Side-chain substitutions in a minibinder against a viral deaminase

The target was a CMP/dCMP-type deaminase domain-containing protein from Caudoviricetes: MRCDLKELPLALDQAEHIMASVFTLAASSKSKRRATAALLIHFHNGFPTIVSSGVNGTEPGTSNVMENDDLTLSLNTVIHAEENCLNRMEEYSLWANEEDILFCTDSPCPNCLAYLECEGVKTVVYAREYRLTDHLDASDIKMFCLDMKSVEHRMLRGIERMNEVIATTPASE

The starting design was a 78-residue minibinder: MKERILSFAYRESKKLGFKVIFARYDEKTEIIRVMVQDKNGKPLAVKVNRDGRWKIESKTPSFVELLKRLLQFFKDNN

Here is the predicted structure of the unmutated complex.
């Protein structure tokens, strides 16, 4: 269910900072068409902790999975960032809490949404709408779409602040 | 065990009228996740570990039956 940003369960600037980190992670994707990423965040006393992460792509050494649809029945060769994020949770025997929030660059596709619903995720924050959106409103998961320009501004401000710190450091070789 | 539980999940899902999107089993953590489509093409997912902890996206009777069969599989293969 797509919700108004005034209903966001955390400070908007905090959400924008976390999303900036998600886009930075997405830059590590090998996808030439669309780099995407996801972070599952747990908040402890208001402080965010990364429970799991994912970027879109295929695992090295899984070429048979990409060309072979036997036991996996995967219909495509590219694994979505949300799926990789949740698959890693299985590898570490991690289970989401209801308070955990998924931050992803793009709105989840129908399969990823079912995956999130199964995990018990109640809140998703994204910044770009994937072309399929009708399924988002039928879900009990609360969906929040951040303004991409605001996220970009947070990234640029972060770089400016780091450069200010570097500029005040004594001259080095 | 991986081949047996994956084959079981595919077979039982089909018997219950689901089209399997995928089944995934992690040998170290002994967690299986199964994603299927119902008759309307809606994706449904279930996650189960050997110790009987589970999460399920839909509580429709036929999908709950898949959960029960996965739990029973772990009991029968102790």
């Amino acid at each position: 269910m797509r919700c108004d940003l005034k209903e966001l369960p955390l400070a908007l600037d905090q959400a924008e900072h976390i999303m900036a980190s998600v886009f930075t992670l997405a830059a590590s994707s090998k996808s030439k068409r669309r780099a995407t990423a996801a972070l599952l965040i747990h908040f402890h006393n208001g402080f965010p902790t990364i429970v799991s992460s994912g970027v879109n792509g295929t695992e090295p050494g899984t070429s048979n999975v990409m060309e072979n649809d036997d036991l996996t029945l995967s219909l495509n060769t590219v694994i979505h960032a949300e799926e990789n994020c949740l698959n890693r949770m299985e590898e570490y025997s991690l289970w989401a809490n209801e308070e955990d929030i998924l931050f992803c660059t793009d709105s989840p596709c129908p399969n990823c949404l079912a995956y999130l619903e199964c995990e018990g995720v109640k809140t998703v924050v994204y910044a770009r709408e994937y072309r399929l959106t009708d399924h988002l409103d039928a879900s009990d998961i609360k969906m929040f779409c951040l303004d991409m320009k605001s996220v970009e501004h947070r990234m640029l401000r972060g770089i400016e602040r780091m450069n200010e710190v570097i500029a005040t450091t004594p001259a080095s070789e | 065990m991986k081949e047996r539980i994956l084959s079981f999940a595919y077979r039982e899902s089909k018997k219950l009228g689901f089209k399997v999107i995928f089944a995934r089993y992690d040998e170290k953590t002994e967690i299986i996740r199964v994603m299927v489509q119902d008759k309307n093409g809606k994706p449904l997912a279930v996650k189960v570990n050997r110790d009987g902890r589970w999460k399920i996206e839909s509580k429709t009777p036929s999908f709950v039956e898949l959960l029960k069969r996965l739990l029973q599989f772990f009991k029968d293969n102790n």

The site on the target combined acidic residues, including Glu90, Glu91, Glu117 and Glu119, with packing surfaces formed by Asn111, Tyr115 and Cys118 in a helix and Trp95 in a loop. The binder faced it mainly with four strands. All structures here were computed models, and every binding outcome was predicted from them rather than measured.

Each variant was made from the best binder so far, called the baseline, and compared with it. All substitutions were in the binder, and any residue numbered above 78 belonged to the target.

1. Ile31Lys replaced a residue on the binder's second strand that rested against target Glu90. Grafting it onto the starting design greatly loosened the predicted grip, and it was dropped. No reliable bound arrangement emerged, so the new contacts were unknown. A lysine near a glutamate can look attractive, but this position may have been too enclosed to accept a charge.

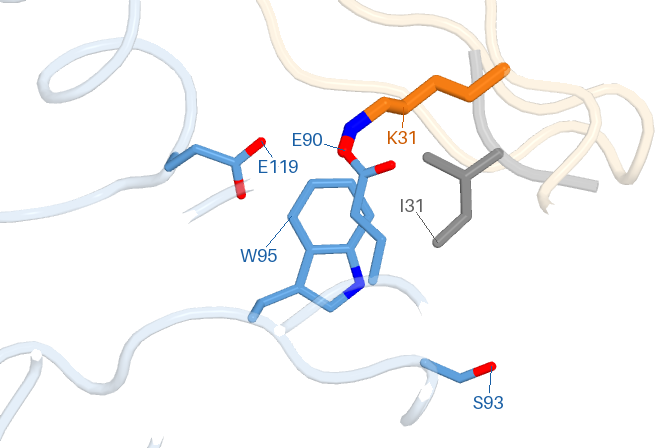
Ile31Lys, with the old side chain in gray, the new one in orange, and target Glu90, Ser93, Trp95 and Glu119 in blue. Only one of the repeated predictions is pictured each time, with dashes for its possible hydrogen bonds; the text counts only contacts that most of the models share.

2. Leu6Ile/Ala45Val changed a first-helix leucine with no consistent target contact and a third-strand alanine that lay against target Cys118. The predicted binding outlook was negative, and the starting design remained the baseline. The variant could not be placed on the target with confidence. Valine's branched side chain may have crowded the target helix, although the effects of the two substitutions could not be separated.

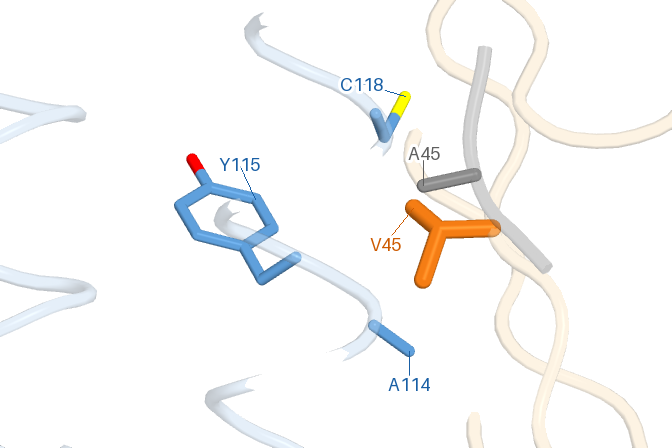
Ala45Val beside target Ala114, Tyr115 and Cys118.

3. Met35Trp put a large ring system on the second strand, where methionine had touched target Asn111 and Tyr115. Put simply, the binder was expected to stick less tightly, and methionine stayed. There was no dependable model of the new contacts, but the rigid indole was plausibly too bulky for a space that had held a slender, flexible chain.

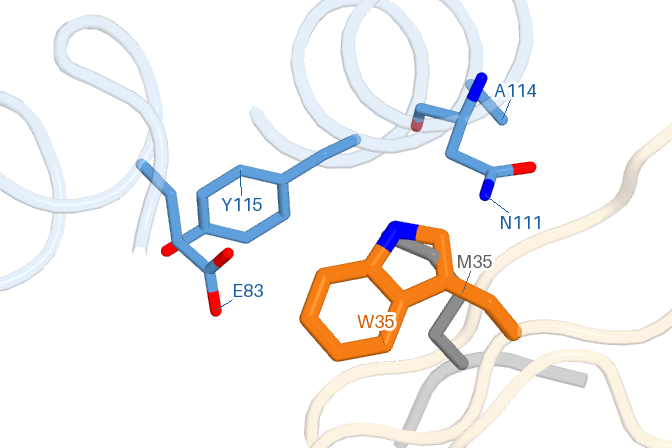
Met35Trp with target Glu83, Asn111, Ala114 and Tyr115.

4. Asp26Trp replaced a first-strand aspartate that only grazed target Glu90 and Glu91. Against the target, this form was predicted to perform better than the starting design, and it became the baseline. The tryptophan lay against target Asn87, Glu90 and Glu91. Elsewhere, binder Thr29 gained contact with Tyr92, Pro43 with Ala114, and Lys47 with Glu90. The benefit could have come from added packing, from removing a negative charge beside the glutamates, or from both.

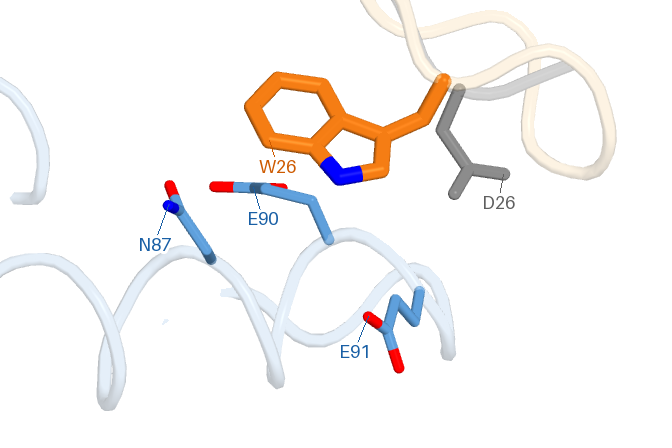
Asp26Trp beside target Asn87, Glu90 and Glu91.

5. Lys47Val/Trp54Leu altered the third and fourth strands. The lysine had touched target Glu90 and Trp95 and formed salt bridges with Glu90 and Glu119, while binder Trp54 had scarcely reached Trp95. The modelled interaction suffered badly, and the pair was discarded. No trustworthy complex was obtained. Losing a positive charge among the target's glutamates was a likely cause, but the change at position 54 might also have disturbed the binder's own sheet.

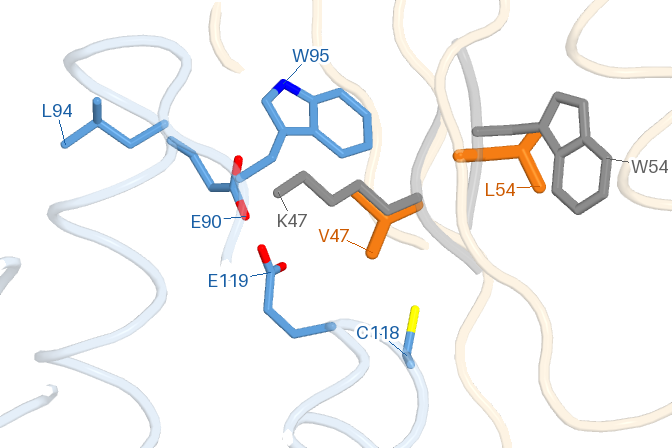
Lys47Val/Trp54Leu laid onto the earlier design's pose, with target Glu90, Leu94, Trp95, Cys118 and Glu119.

6. Met35Leu again replaced the methionine lying against target Asn111 and Tyr115. Adding it to the baseline greatly improved the predicted grip, and it was carried forward alongside Trp26. Leucine kept the same partners, but the surrounding contacts shifted. Binder Ala45 settled against Ala114 and Tyr115, and Arg33 gained a salt bridge with Glu83. Binder Phe22 eased away from Tyr115 and Pro43 from Ala114, while Lys55 lost a salt bridge with Glu119. Leucine is shorter and less flexible than methionine, and it may have let the sheet seat more snugly on the target helix.

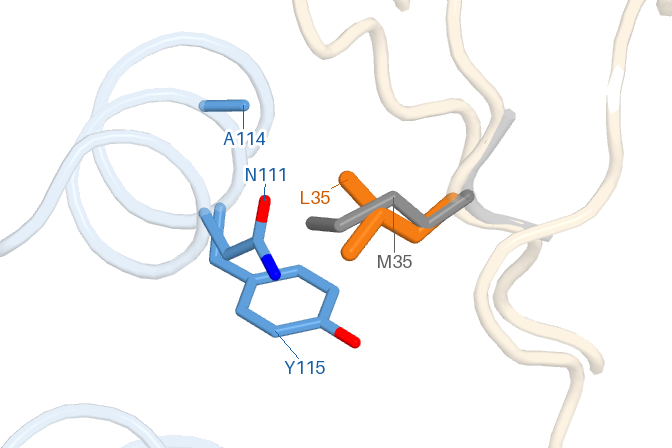
Met35Leu with target Asn111, Ala114 and Tyr115.

7. Ile31Val/Asn49Ile shortened the isoleucine that touched target Glu90 and Ser93 and replaced a third-strand asparagine resting on Trp95. The computed outlook for binding was unfavorable, so neither was kept. Binder Val31 hardly reached Glu90, whereas Ile49 still met Trp95. Binder Arg33 traded its Glu83 salt bridge for one with Glu119 and lost a hydrogen bond to Asn87, while Arg24 paired with Glu83. Target Tyr115 lost contact with Leu35 and regained Phe22. Thinner packing at position 31 may have prompted this rearrangement, though Asn49Ile could have contributed.

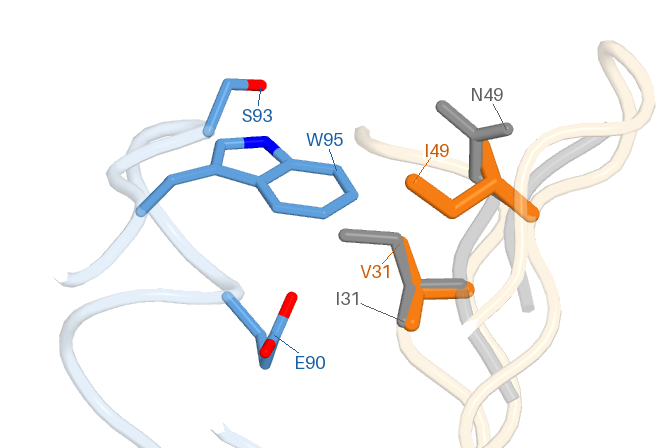
Ile31Val/Asn49Ile with target Glu90, Ser93 and Trp95.

8. Phe22Asn put a small amide in place of a first-strand ring that by now only brushed target Glu83 and Tyr115. In short, the binder was predicted to stick about as before, and the baseline stood. Asparagine was similarly peripheral. Binder Arg33 lost its salt bridge with Glu90 and Ala45 its contact with Ala114, without evident cost. The ring apparently contributed little in this setting.

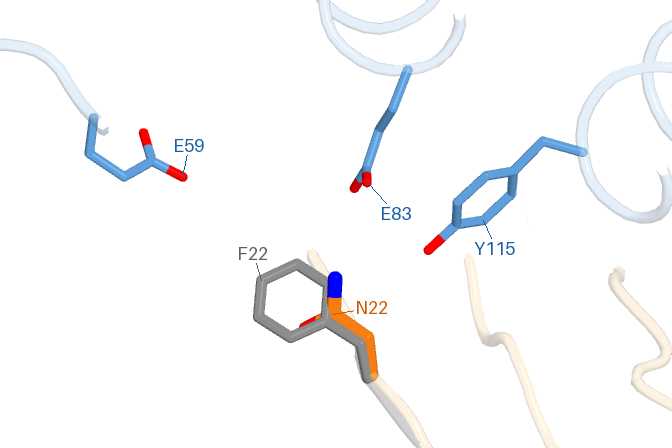
Phe22Asn with target Glu59, Glu83 and Tyr115.

9. Phe22Asn/Glu57Ser combined that peripheral substitution with one in a binder loop, where Glu57 touched target Cys118 and sat against the like-charged Glu117. This form performed better than the baseline in the predictions, and both substitutions were carried forward. Binder Ser57 still touched Glu117 and Cys118, and Asn22 remained at the margin. Because Phe22Asn alone had been neutral on the same baseline, the gain probably came from Glu57Ser, which removed a charge repulsion while preserving contact.

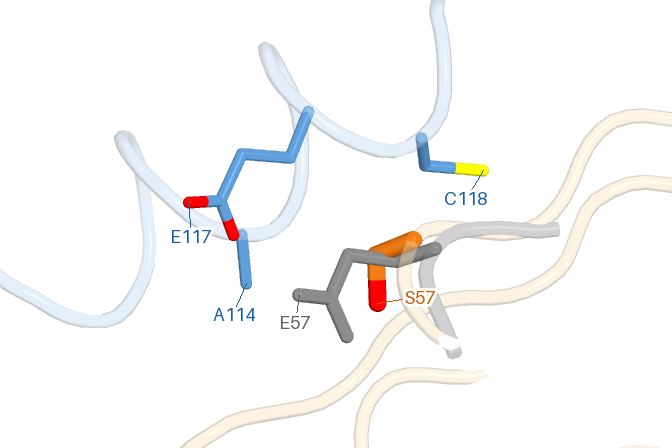
Glu57Ser beside target Ala114, Glu117 and Cys118.

10. Arg24Asn removed a first-strand arginine that formed salt bridges with the target's Glu59 and Glu83. The predicted interaction was essentially unaffected, and arginine was retained. Asparagine made only glancing contact with Glu83 and Tyr115. Salt bridges open to solvent often yield little net energy, because each charge is already well stabilized by water, and that may have applied here.

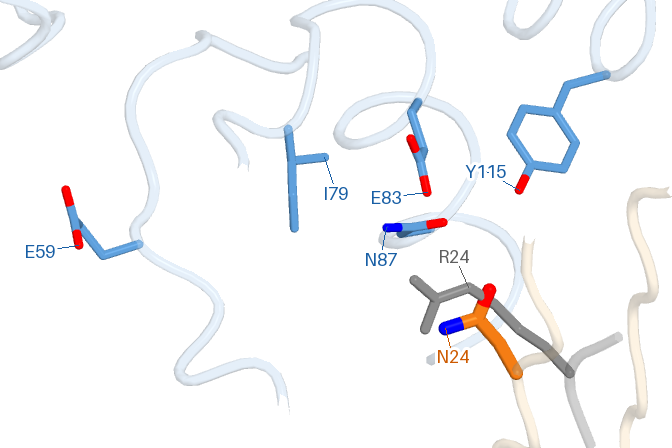
Arg24Asn with target Glu59, Ile79, Glu83, Asn87 and Tyr115.

11. Lys28Arg exchanged one positive residue for another in a binder loop that lightly touched target Glu91. Introducing it left the modelled grip about the same, and it was not adopted. Arginine formed a hydrogen bond to the backbone of Glu91. The cost of ordering a long side chain and displacing water may have cancelled the value of that bond.

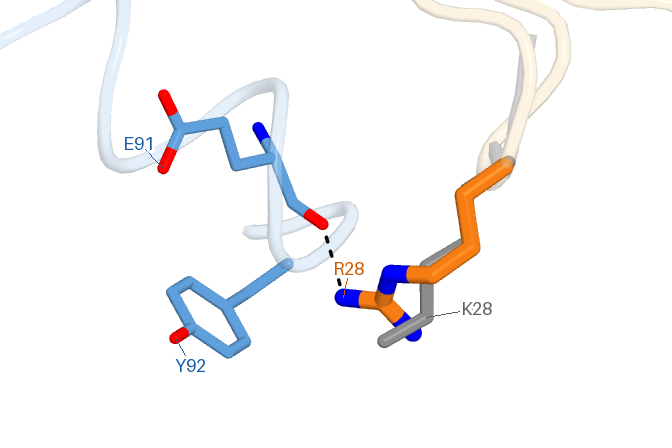
Lys28Arg beside target Glu91 and Tyr92.

12. Leu35Phe enlarged the residue seated against target Asn111 and Tyr115. The predicted binding outlook was negative, and leucine stayed. Phenylalanine reached the same partners, and binder Asn22 gained a hydrogen bond to Tyr115, but binder Ala45 lost its packing against Ala114 and Tyr115. The ring probably propped the sheet away from the helix. This agreed with the tryptophan result and suggested that fit mattered more here than hydrophobic area.

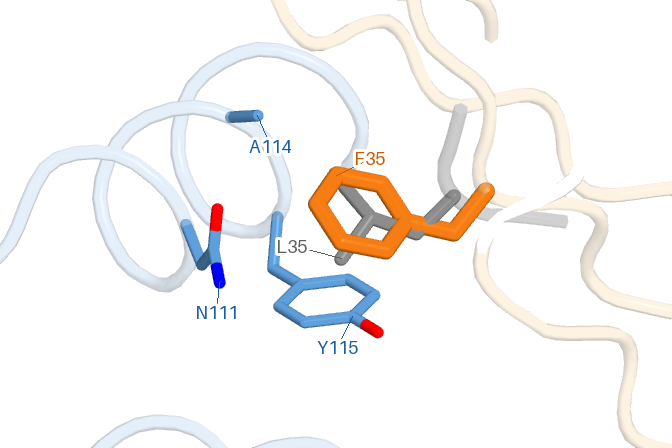
Leu35Phe with target Asn111, Ala114 and Tyr115.

13. Lys47Ile replaced the lysine that lay along target Glu90, Trp95 and Cys118 and paired with the charges of Glu90 and Glu119. Put simply, the binder was expected to stick far less tightly, and the substitution was rejected. Isoleucine touched only Cys118 and Glu119 and could form no salt bridge. Binder Asn49 also lost contact with Trp95, Lys55 its hydrogen bond to the Ala96 backbone, and Arg24 its salt bridge with target Glu59. As the earlier valine variant had suggested, a short, branched hydrocarbon seemed unable to replace lysine's reach and charge.

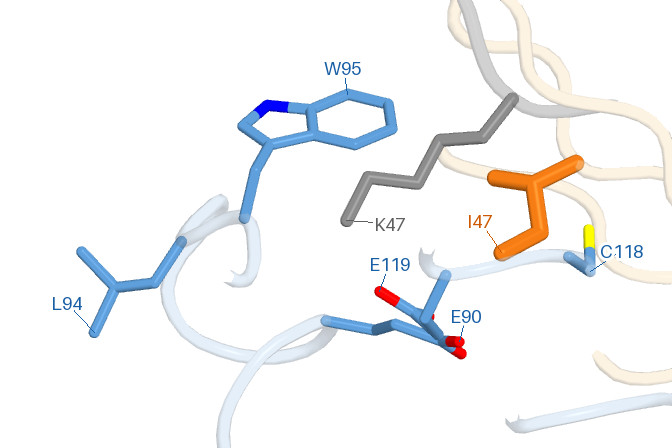
Lys47Ile with target Glu90, Leu94, Trp95, Cys118 and Glu119.

14. Ala45Ser added a hydroxyl to the small residue nestled against target Ala114, Tyr115 and Cys118. Against the target, this form was computed to perform on a par with the baseline, which kept alanine. Serine touched Tyr115 and Cys118, though no longer Ala114. Small size may have mattered more than polarity, a reading consistent with the poorer variant that had carried valine here.

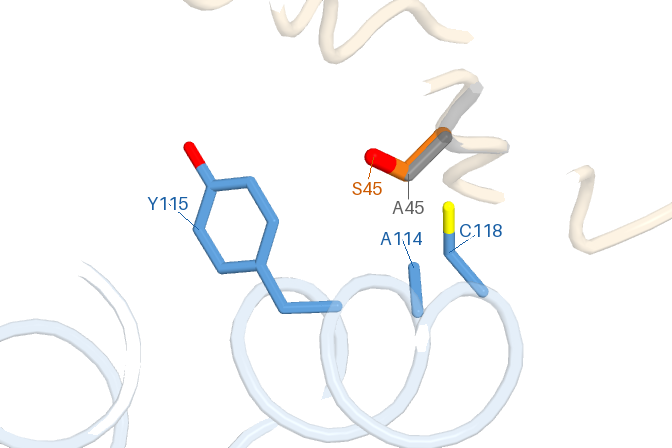
Ala45Ser beside target Ala114, Tyr115 and Cys118.

15. Lys55Met changed a fourth-strand lysine that lay against target Trp95, Cys118 and Glu119 and donated hydrogen bonds to the backbones of Ala96 and Glu119. The modelled interaction was little affected, and the baseline was unchanged. Methionine gave up the hydrogen bonds and the Glu119 contact but still covered Trp95 and Cys118. A long chain lying across that surface appeared to suffice, with or without a charged tip.

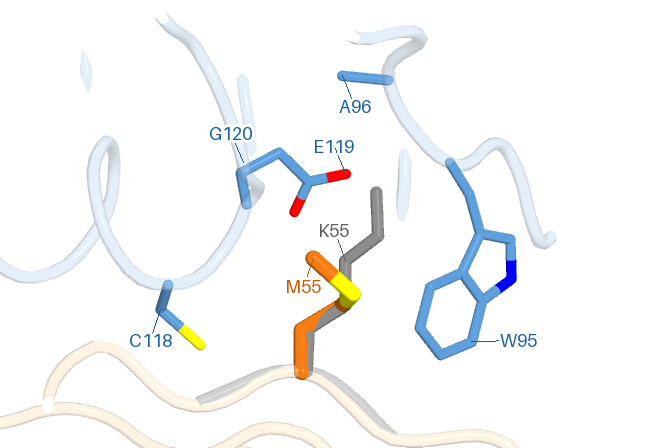
Lys55Met with target Trp95, Ala96, Cys118 and Glu119.

16. Arg33Lys/Arg53Lys preserved the charge at both positions. On the second strand, Arg33 had formed salt bridges with target Glu83 and Glu90, hydrogen-bonded to Asn87 and touched Tyr115; on the fourth, Arg53 had rested on Trp95. Grafting the pair onto the baseline left the predicted grip much as it was, and the arginines stayed. Binder Lys33 kept its predecessor's partners except Glu83, Lys53 still met Trp95, and Lys47 gained a hydrogen bond to the Leu94 backbone. Lysine seemed to reproduce enough of arginine's length and charge at these positions.

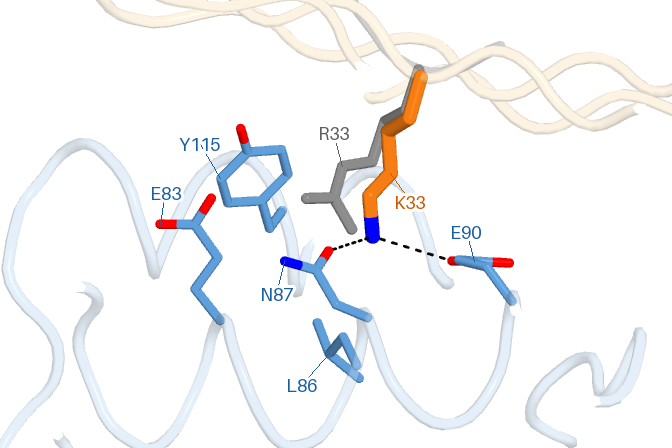
Arg33Lys with target Glu83, Leu86, Asn87, Glu90 and Tyr115.

17. Trp26Gln put a neutral amide in place of the ring covering target Asn87, Glu90 and Glu91. In plain terms, the binder was predicted to stick about as well as before, and tryptophan was retained. Glutamine touched Glu90 and Glu91, while binder Arg24 picked up packing and a hydrogen bond with Asn87. Binder Lys47 lost its packing and salt bridge with Glu90, so that pairing seemed dispensable here. Since glutamine matched tryptophan, the earlier gain at position 26 probably owed more to removing aspartate than to adding an aromatic ring.

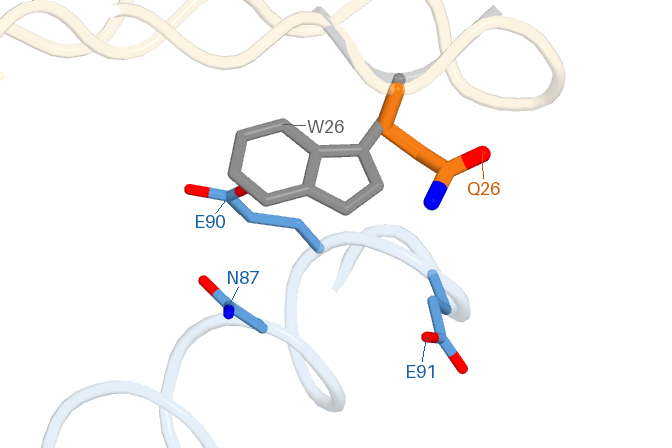
Trp26Gln beside target Asn87, Glu90 and Glu91.

The best design overall was variant 9, which carried Phe22Asn/Asp26Trp/Met35Leu/Glu57Ser and was predicted, with a confidently modelled interface, to bind far better than the start. Its sequence was: MKERILSFAYRESKKLGFKVINARYWEKTEIIRVLVQDKNGKPLAVKVNRDGRWKISSKTPSFVELLKRLLQFFKDNN

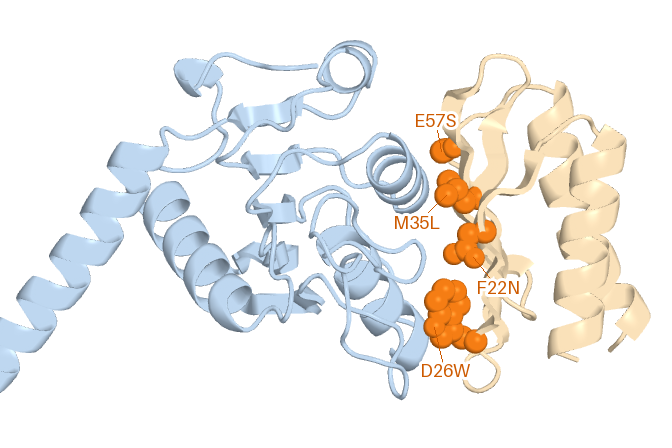
The whole final complex, with the target in pale blue, the binder in pale orange and the side chains that differ from the start as orange spheres.

Against this target, the predictions favored close nonpolar packing at the center of the binder's sheet, together with a well-placed positive charge. Position 35 did best with leucine against target Asn111 and Tyr115, position 31 with isoleucine against Glu90, and position 47 with lysine reaching toward Trp95 and Glu119. Position 45 suited a small residue, alanine or serine, against the target helix. Position 33 accepted arginine or lysine near Glu90, although no uncharged residue was tested there. Binder positions 22, 24, 28, 53 and 55 tolerated the alternatives tried, even where salt bridges or hydrogen bonds were lost.

The predictions also favored neutral side chains over acidic ones beside the target's glutamates: tryptophan or glutamine at binder position 26, and serine at 57. They argued against negative charge at those positions, aromatic bulk at 35, lysine at 31 and a branched hydrophobic residue at 47. Valine at 31 or 45 was also suspect, though each was tested only alongside another substitution.